# Fitting an antibody to a bacterial endonuclease

Exposed strands offer backbone groups that need precisely placed hydrogen-bond partners, while nearby helices mix greasy side chains with charged ones. A binder has to cover the first kind of side chain without stranding the second away from water, all while meeting the strands at the proper angle. That is the problem posed by this site on an endonuclease from Candidatus Roizmanbacteria.

The target sequence, which may be one domain of the protein: MQYFFYILRCADNSLYSGVTTDLNRRLSEHNGDGNKGAKYTRSHRPVQLVHTEQYEGRSAALRRESEVKNMTKEEKEKLLK

The starting antibody Fv: VH: EVQLVESGGGLVQPGKSLKLSCEASGFIFSLVPMHWVRQAPGRGLESVAYINHDGSQKKYADAVKGRFTVSRDNAKNLLFLQMNILKSEDTAMYYCARELNLKLYWGQGTMVTVSS VL: DIQMTQSPSSLPASLGDRVTINCQASQDIQNLLNWYQQKPGKAPKLLIYYTDRLADGVPSRFSGSGSGRDSSFTISSLESEDIGSYYCQQSLSMLSTFGPGTKLEIK

The predicted pose of the binder on its target:
Amino acid sequence: MQYFFYILRCADNSLYSGVTTDLNRRLSEHNGDGNKGAKYTRSHRPVQLVHTEQYEGRSAALRRESEVKNMTKEEKEKLLK
Amino acid sequence: EVQLVESGGGLVQPGKSLKLSCEASGFIFSLVPMHWVRQAPGRGLESVAYINHDGSQKKYADAVKGRFTVSRDNAKNLLFLQMNILKSEDTAMYYCARELNLKLYWGQGTMVTVSS
Amino acid sequence: DIQMTQSPSSLPASLGDRVTINCQASQDIQNLLNWYQQKPGKAPKLLIYYTDRLADGVPSRFSGSGSGRDSSFTISSLESEDIGSYYCQQSLSMLSTFGPGTKLEIK
């Protein structure tokens, strides 16, 4: 099953990352009125999708999320260029 | 500056093999997925192969599955396409492309001609 | 396998015209659609990504729109340097697929 690793740019210029199977639904949840987004993104709306990668299998996507979360801000910004 | 330089193309007979290379510079090669895309003369673009950033996941077009192998050497910033059992329908310009945020950025291509 | 179609296949137009190219996928592609320009003898160049986002350095006369299976690409006022072929690409799958292309010609 295909998973997306994604990075959002938040209103305060911070970065948030996650994994999903449906980018449009997840982006809508992060920016929407409901409580289906993340706690962090709810207080830093609006958020914008700035990076996406595809993986076959949940484990591969989560491994990439962990790799990127361990990067410095400078390293993450280079990934986005 | 970002550069992708393909090499290894040429004229080969059907049934023979050829290995293409793509040398990358100007970005962190080991962080991004890479693609091979081909274009037969006068025709459209056709995806050939995909390899993710660490080489753990690969995909191939049905037309080349079992005959072509994509690989990468992240220490040397090299992407490869091993093409075995070449057919006349494999004749095309072969482009190396880097993927960034699901978008492709292309090299100049290397021409492969399969003809007896 | 996600099939992509594109219309028209050939588009003769005059300088200053508004031109539109349509692209259709065999399924919903979640707005993961890119547009590339290929000038004669050159590699493809990214113009539009994620359906409607303009790539860096691309003139504002280019735009994209769409949702679900359907996308379109527009040049608001055709210029002579816009001659070439245009391809849509779905990026929902790892091994993406391209539309068959539209050849844009100046009358």

Every structure and every change in binding described here is a computer prediction, not a measurement. Heavy- and light-chain residues carry the prefixes H: and L:, and target residues have none. Numbering runs sequentially along each chain rather than following an antibody scheme. Each variant is built on the current lead and compared with it, beginning with the starting Fv.

1. What does H:N52F do in CDR-H2, where H:Asn52 only grazes Tyr55? The calculation disfavors it. The new ring rests against Gln54 and Tyr55, but neighboring H:His53 loses its hold on Tyr55, and H:Leu31 loses its backbone hydrogen bond to Arg64. The phenylalanine probably displaces better contacts than it makes.

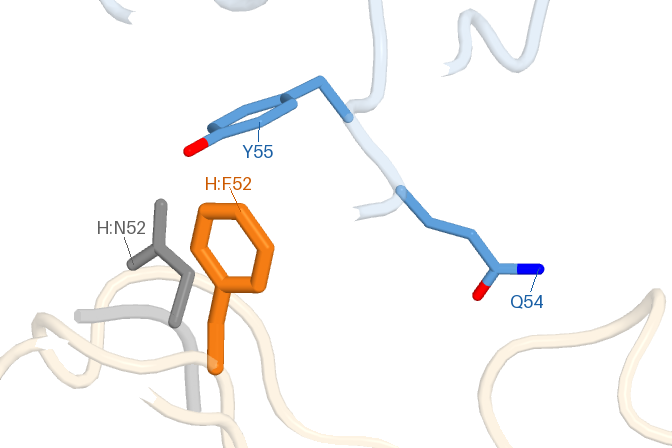
H:N52F beside Gln54 and Tyr55, with the old side chain in gray, the new one in orange and target residues in blue. Each close-up shows one of several predicted models, with close polar atoms joined by dashes; the description keeps to bonds found in a majority of the models.

2. How does L:R53K fare in CDR-L2, where L:Arg53 hydrogen-bonds to the backbone of Leu49? The calculation is indifferent, so arginine stays. Lysine keeps the charge but finds no lasting partner, which suggests that this hydrogen bond contributes little.

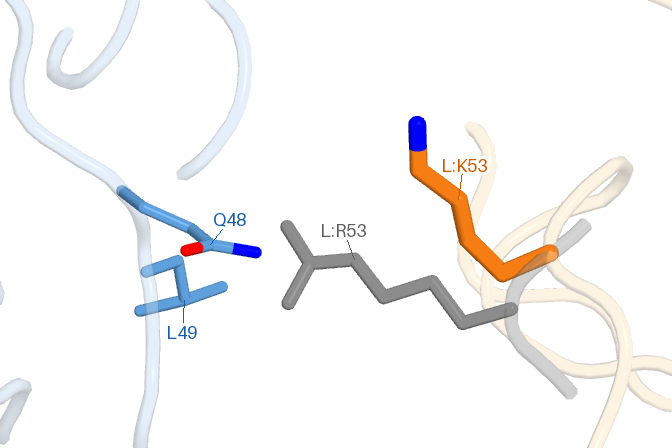
L:R53K with target residues Gln48 and Leu49.

3. What follows from H:L104V, at a CDR-H3 leucine with no consistent target contact? This variant is strongly favored by the calculation and becomes the current lead. Valine also stays off the target, but its loop neighbors change partners. H:Leu100 moves from Lys81 to Leu79, and H:Asn101 trades its Val50 hydrogen bond and His51 packing for hydrogen bonds with His51 and Leu80. The shorter, beta-branched side chain may act indirectly by reseating the loop.

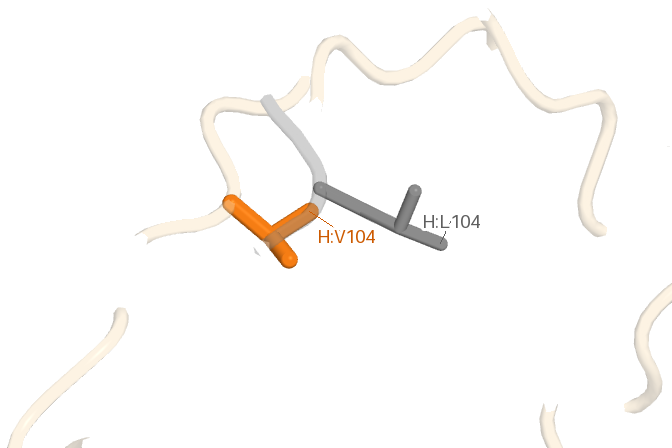
H:L104V, with no target residue near enough to draw.

4. How does L:R53K fare on this new background, where the arginine still bonds to the Leu49 backbone? Again it is neither favored nor disfavored, and it is not kept. Lysine once more lets go of the target, supporting the idea that the bond is dispensable.

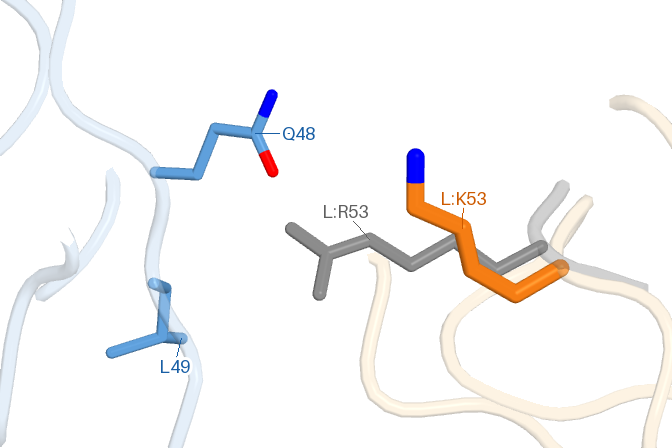
L:R53K, again with Gln48 and Leu49.

5. What happens when H:P33R is paired with L:M94Y? In CDR-H1, H:Pro33 brushes Glu53, while L:Met94 in CDR-L3 lies across Gln54, Tyr55 and Glu56. The pair is disfavored. Arginine meets Glu53 and bonds to the Thr52 backbone, and the tyrosine residue hydrogen-bonds with Gln54 and the Glu56 backbone. However, H:Gln57 loses its own grip on Glu56. Competition there or the loss of proline's rigidity could be responsible, but the swaps cannot be judged separately.

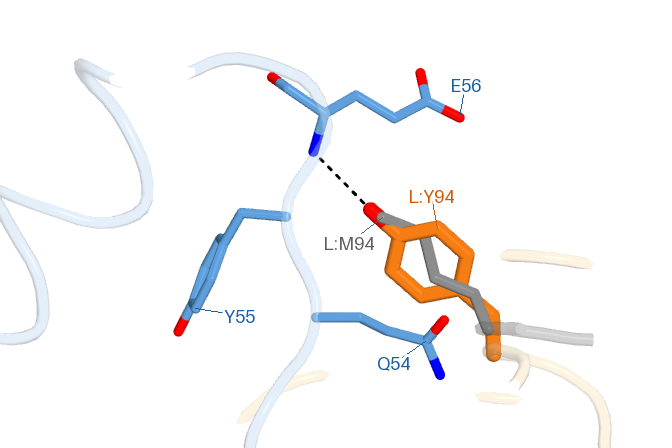
L:M94Y alongside Gln54, Tyr55 and Glu56.

6. What does L:L32Y do in CDR-L1, where L:Leu32 sits against Thr52? The calculation strongly disfavors it. No reliable arrangement of the complex emerges, so the tyrosine's contacts are unknown. A large, polar-tipped ring may not fit here, though that is only a guess.

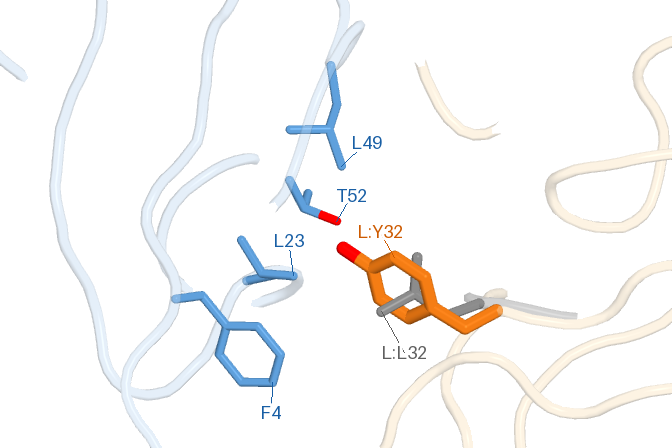
L:L32Y with Phe4, Leu23, Leu49 and Thr52.

7. What about L:L32A together with L:L92R? L:Leu32 touches Thr52, and L:Leu92 in CDR-L3 leans on Phe4 while its backbone bonds to Gln2 and Gln54. This variant is heavily disfavored. Alanine makes no lasting contact, and arginine retains Phe4 and Gln2 but drops the Gln54 bond. Removing nonpolar surface and placing a charge beside Phe4 are both plausible costs, and neither is tested alone.

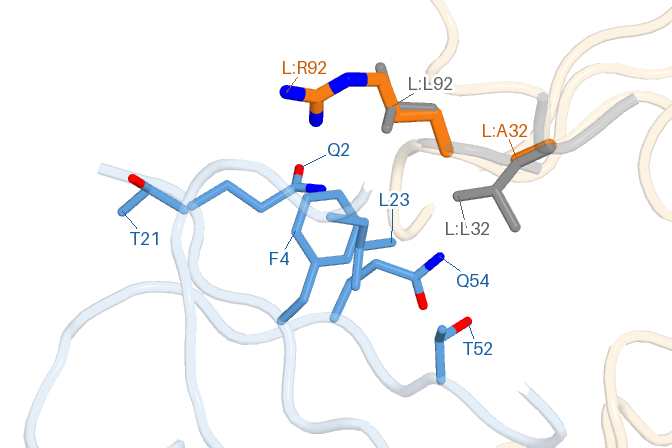
L:L92R and L:L32A among Gln2, Phe4, Thr21, Leu23, Thr52 and Gln54.

8. How do H:L31F and H:L102I fare together? H:Leu31 in CDR-H1 touches Met71 and Leu79 and bonds to Arg64 through its backbone, while H:Leu102 in CDR-H3 covers Leu49, Val50 and His51. The calculation shows no real preference, and both leucines stay. Phenylalanine keeps the same partners, and isoleucine shifts to His51 and Thr52. Both sites seem to tolerate another hydrophobic shape, unless opposing effects cancel.

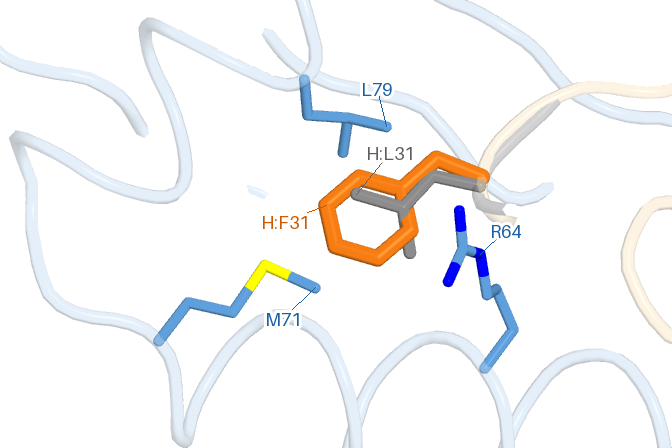
H:L31F near Arg64, Met71 and Leu79.

9. What comes of combining H:I28E with H:H53F? H:Ile28 in CDR-H1 rests on Lys78, and H:His53 lies against Arg64 while hydrogen-bonding to Tyr55 and Glu67. The variant comes out about level and is set aside. Glutamate forms a salt bridge with Lys78, and H:Asp54 no longer sits close to the like-charged Glu67. Phenylalanine contacts Tyr55 and Arg64 but cannot make histidine's hydrogen bonds, so gains and losses may balance.

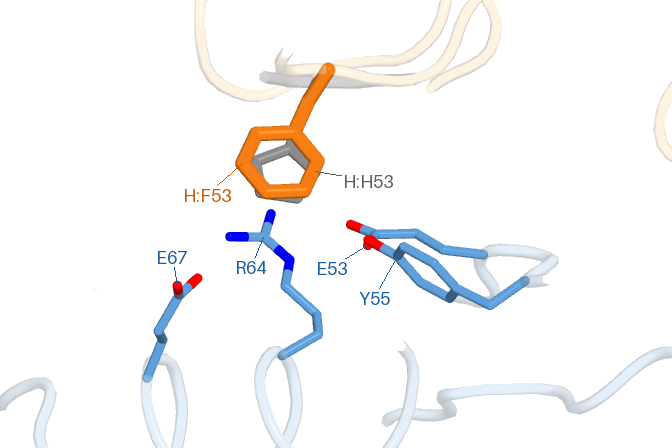
H:H53F with Glu53, Tyr55, Arg64 and Glu67.

10. What does H:N101S do in CDR-H3? H:Asn101 bonds to His51 through its own backbone, and also touches Leu80 and bonds to that residue's backbone. The swap is favored by the calculation and joins the current lead. Serine preserves these hydrogen bonds, while H:Leu100 picks up Lys81 and H:Leu31 slips off Met71. A compact polar residue probably does the same job with less crowding.

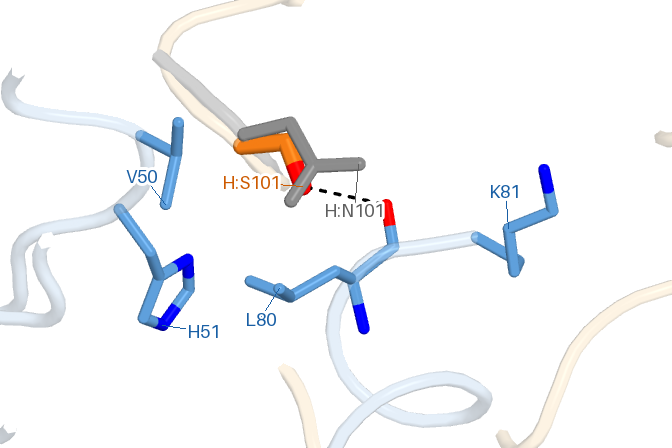
H:N101S beside Val50, His51, Leu80 and Lys81.

11. How does H:L100Y fare next door, where H:Leu100 lies against Leu80 and Lys81? The calculation disfavors it. Tyrosine looks well connected, hydrogen-bonding to His51, Glu53 and Arg64 and touching Leu79. Elsewhere L:Leu32 gains Leu23, but L:Gln30 loses its bond to Asp22. The contacts alone do not explain the result; stripping water from those polar groups may cost more than the new bonds repay.

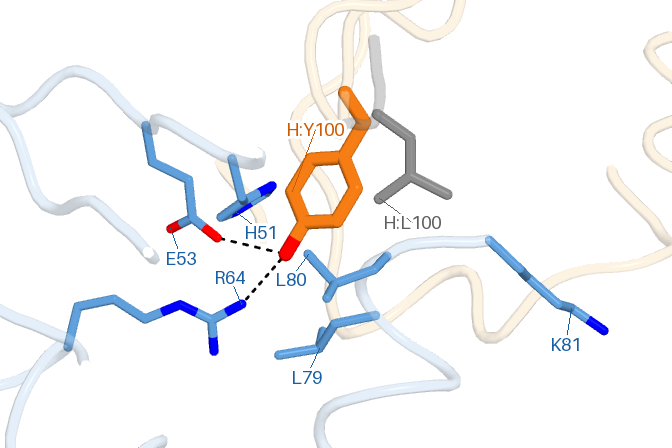
H:L100Y among His51, Glu53, Arg64, Leu79, Leu80 and Lys81.

12. What happens with H:K59D plus L:L92I? H:Lys59 in CDR-H2 now only skims Glu56, and L:Leu92 still engages Phe4, Gln2 and Gln54. The pair is neither favored nor disfavored and is not carried forward. Aspartate finds no regular partner, and isoleucine keeps Phe4 and Gln2 without the Gln54 bond. H:Leu102 gains Thr52 as H:Leu100 and L:Met94 shed some packing. The lysine's charge appears not to be essential.

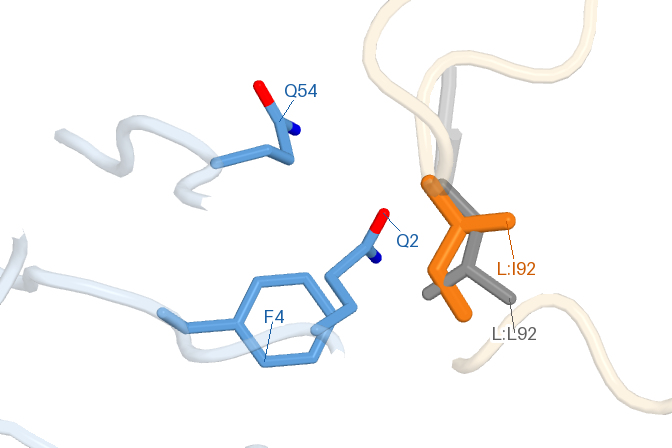
L:L92I with Gln2, Phe4 and Gln54.

13. What does L:S93Y do in CDR-L3, where L:Ser93 makes glancing contact with Gln2 and Gln54? The calculation sees little difference, so serine remains. The ring settles against Gln2, but the L:Leu92 bond to Gln54 and the H:Leu100 contact with Lys81 disappear. It looks like an even trade.

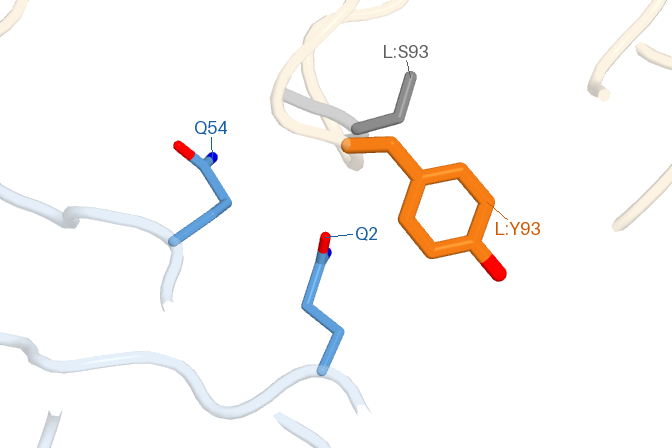
L:S93Y next to Gln2 and Gln54.

14. How do H:L100A and L:L92F fare together? H:Leu100 touches Leu80 and Lys81, while L:Leu92 meets Phe4 and bonds to Gln2 and Gln54. The calculation favors the pair, and both swaps enter the current lead. Alanine only brushes His51 and Leu79, and phenylalanine keeps all of its predecessor's partners. Nearby, H:Arg98 now bonds to the Lys81 backbone, H:Leu102 adds Thr52 and L:Leu32 reaches Phe4, although L:Met94 leaves Tyr55. Extra room for CDR-H3, aromatic packing against Phe4, or both could explain the gain.

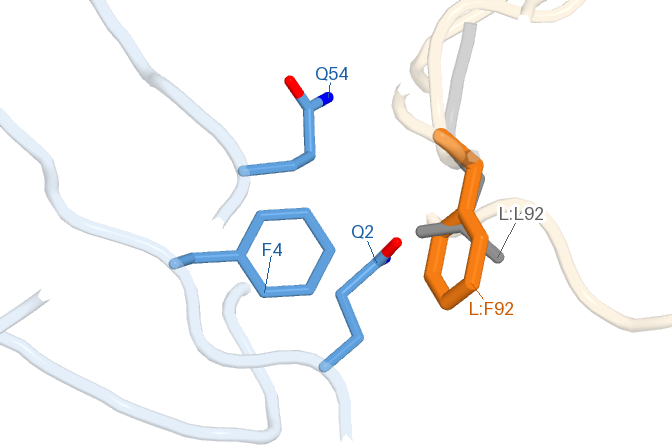
L:L92F with Gln2, Phe4 and Gln54.

15. What follows from H:L102E, where H:Leu102 spans the strand from Leu49 to Thr52? It is disfavored by the calculation. Glutamate holds no stable contact, and H:Ser101 loses its bonds to His51 and Leu80. H:His53 also stops packing against Tyr55, while H:Arg98 gains a bond to the Leu79 backbone. The carboxylate likely prefers water to this surface and unsettles the loop.

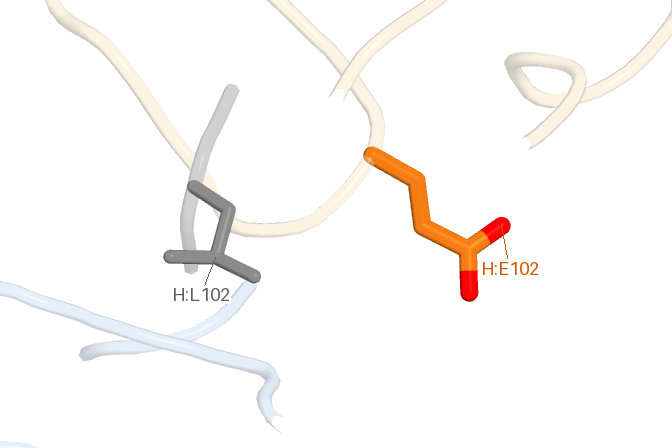
H:L102E, with the old binder laid onto the new pose and no target residue near enough to draw.

16. What does H:Y50H do in CDR-H2, where H:Tyr50 just reaches Gln54? The calculation is indifferent, and tyrosine stays. Histidine has no persistent target contact. Around it, H:Pro33 meets Glu53, H:Asn52 takes over packing against Tyr55 from H:His53, and the L:Met94 backbone bonds to Gln2. These shifts seem to add up to little.

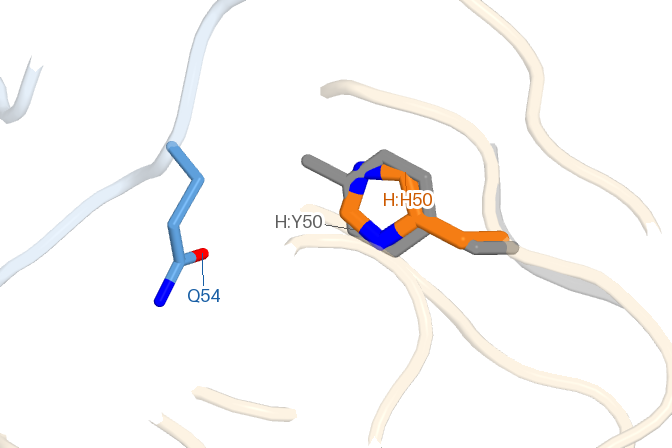
H:Y50H with target residue Gln54.

The best design overall carries H:L100A, H:N101S, H:L104V and L:L92F. The calculation strongly favors it over the start and predicts its interface with confidence.

Its sequence: VH: EVQLVESGGGLVQPGKSLKLSCEASGFIFSLVPMHWVRQAPGRGLESVAYINHDGSQKKYADAVKGRFTVSRDNAKNLLFLQMNILKSEDTAMYYCAREASLKVYWGQGTMVTVSS VL: DIQMTQSPSSLPASLGDRVTINCQASQDIQNLLNWYQQKPGKAPKLLIYYTDRLADGVPSRFSGSGSGRDSSFTISSLESEDIGSYYCQQSFSMLSTFGPGTKLEIK

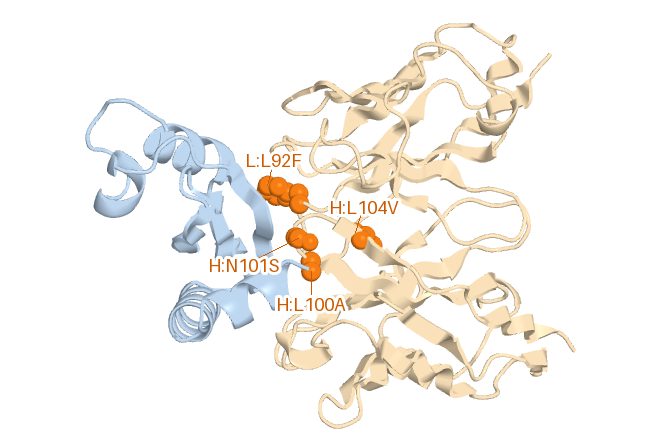
The whole final complex, with the target in pale blue, the binder in pale orange and the side chains that differ from the start as orange spheres.

The predictions favor a compact CDR-H3 seated between the Leu49 to Thr52 strand and the target's C-terminal end. That means valine at H:104, apparently shaping the loop, a small polar residue at H:101 linking His51 and Leu80, and a hydrophobic residue at H:102 along the strand. Alanine at H:100 is favored in combination with phenylalanine at L:92.

On the light chain, the predictions favor leucine at L:32 against Phe4 and Leu23, a nonpolar side chain at L:92 against Phe4, and CDR-L3 backbone hydrogen bonds to Gln2 and Gln54. The modelled interface also uses a hydrophobic residue at H:31 on Met71 and Leu79, with H:His53 and H:Gln57 around Tyr55 and Glu56. Positions L:53, L:93 and H:50 tolerate the swaps tried.

The changes to avoid are the aromatic rings tried at H:52, H:100 and L:32, a negative charge at H:102, and the pairs H:P33R with L:M94Y and L:L32A with L:L92R. At this site, a bigger side chain often gains contacts at its neighbors' expense, while every favored variant includes a smaller residue in CDR-H3.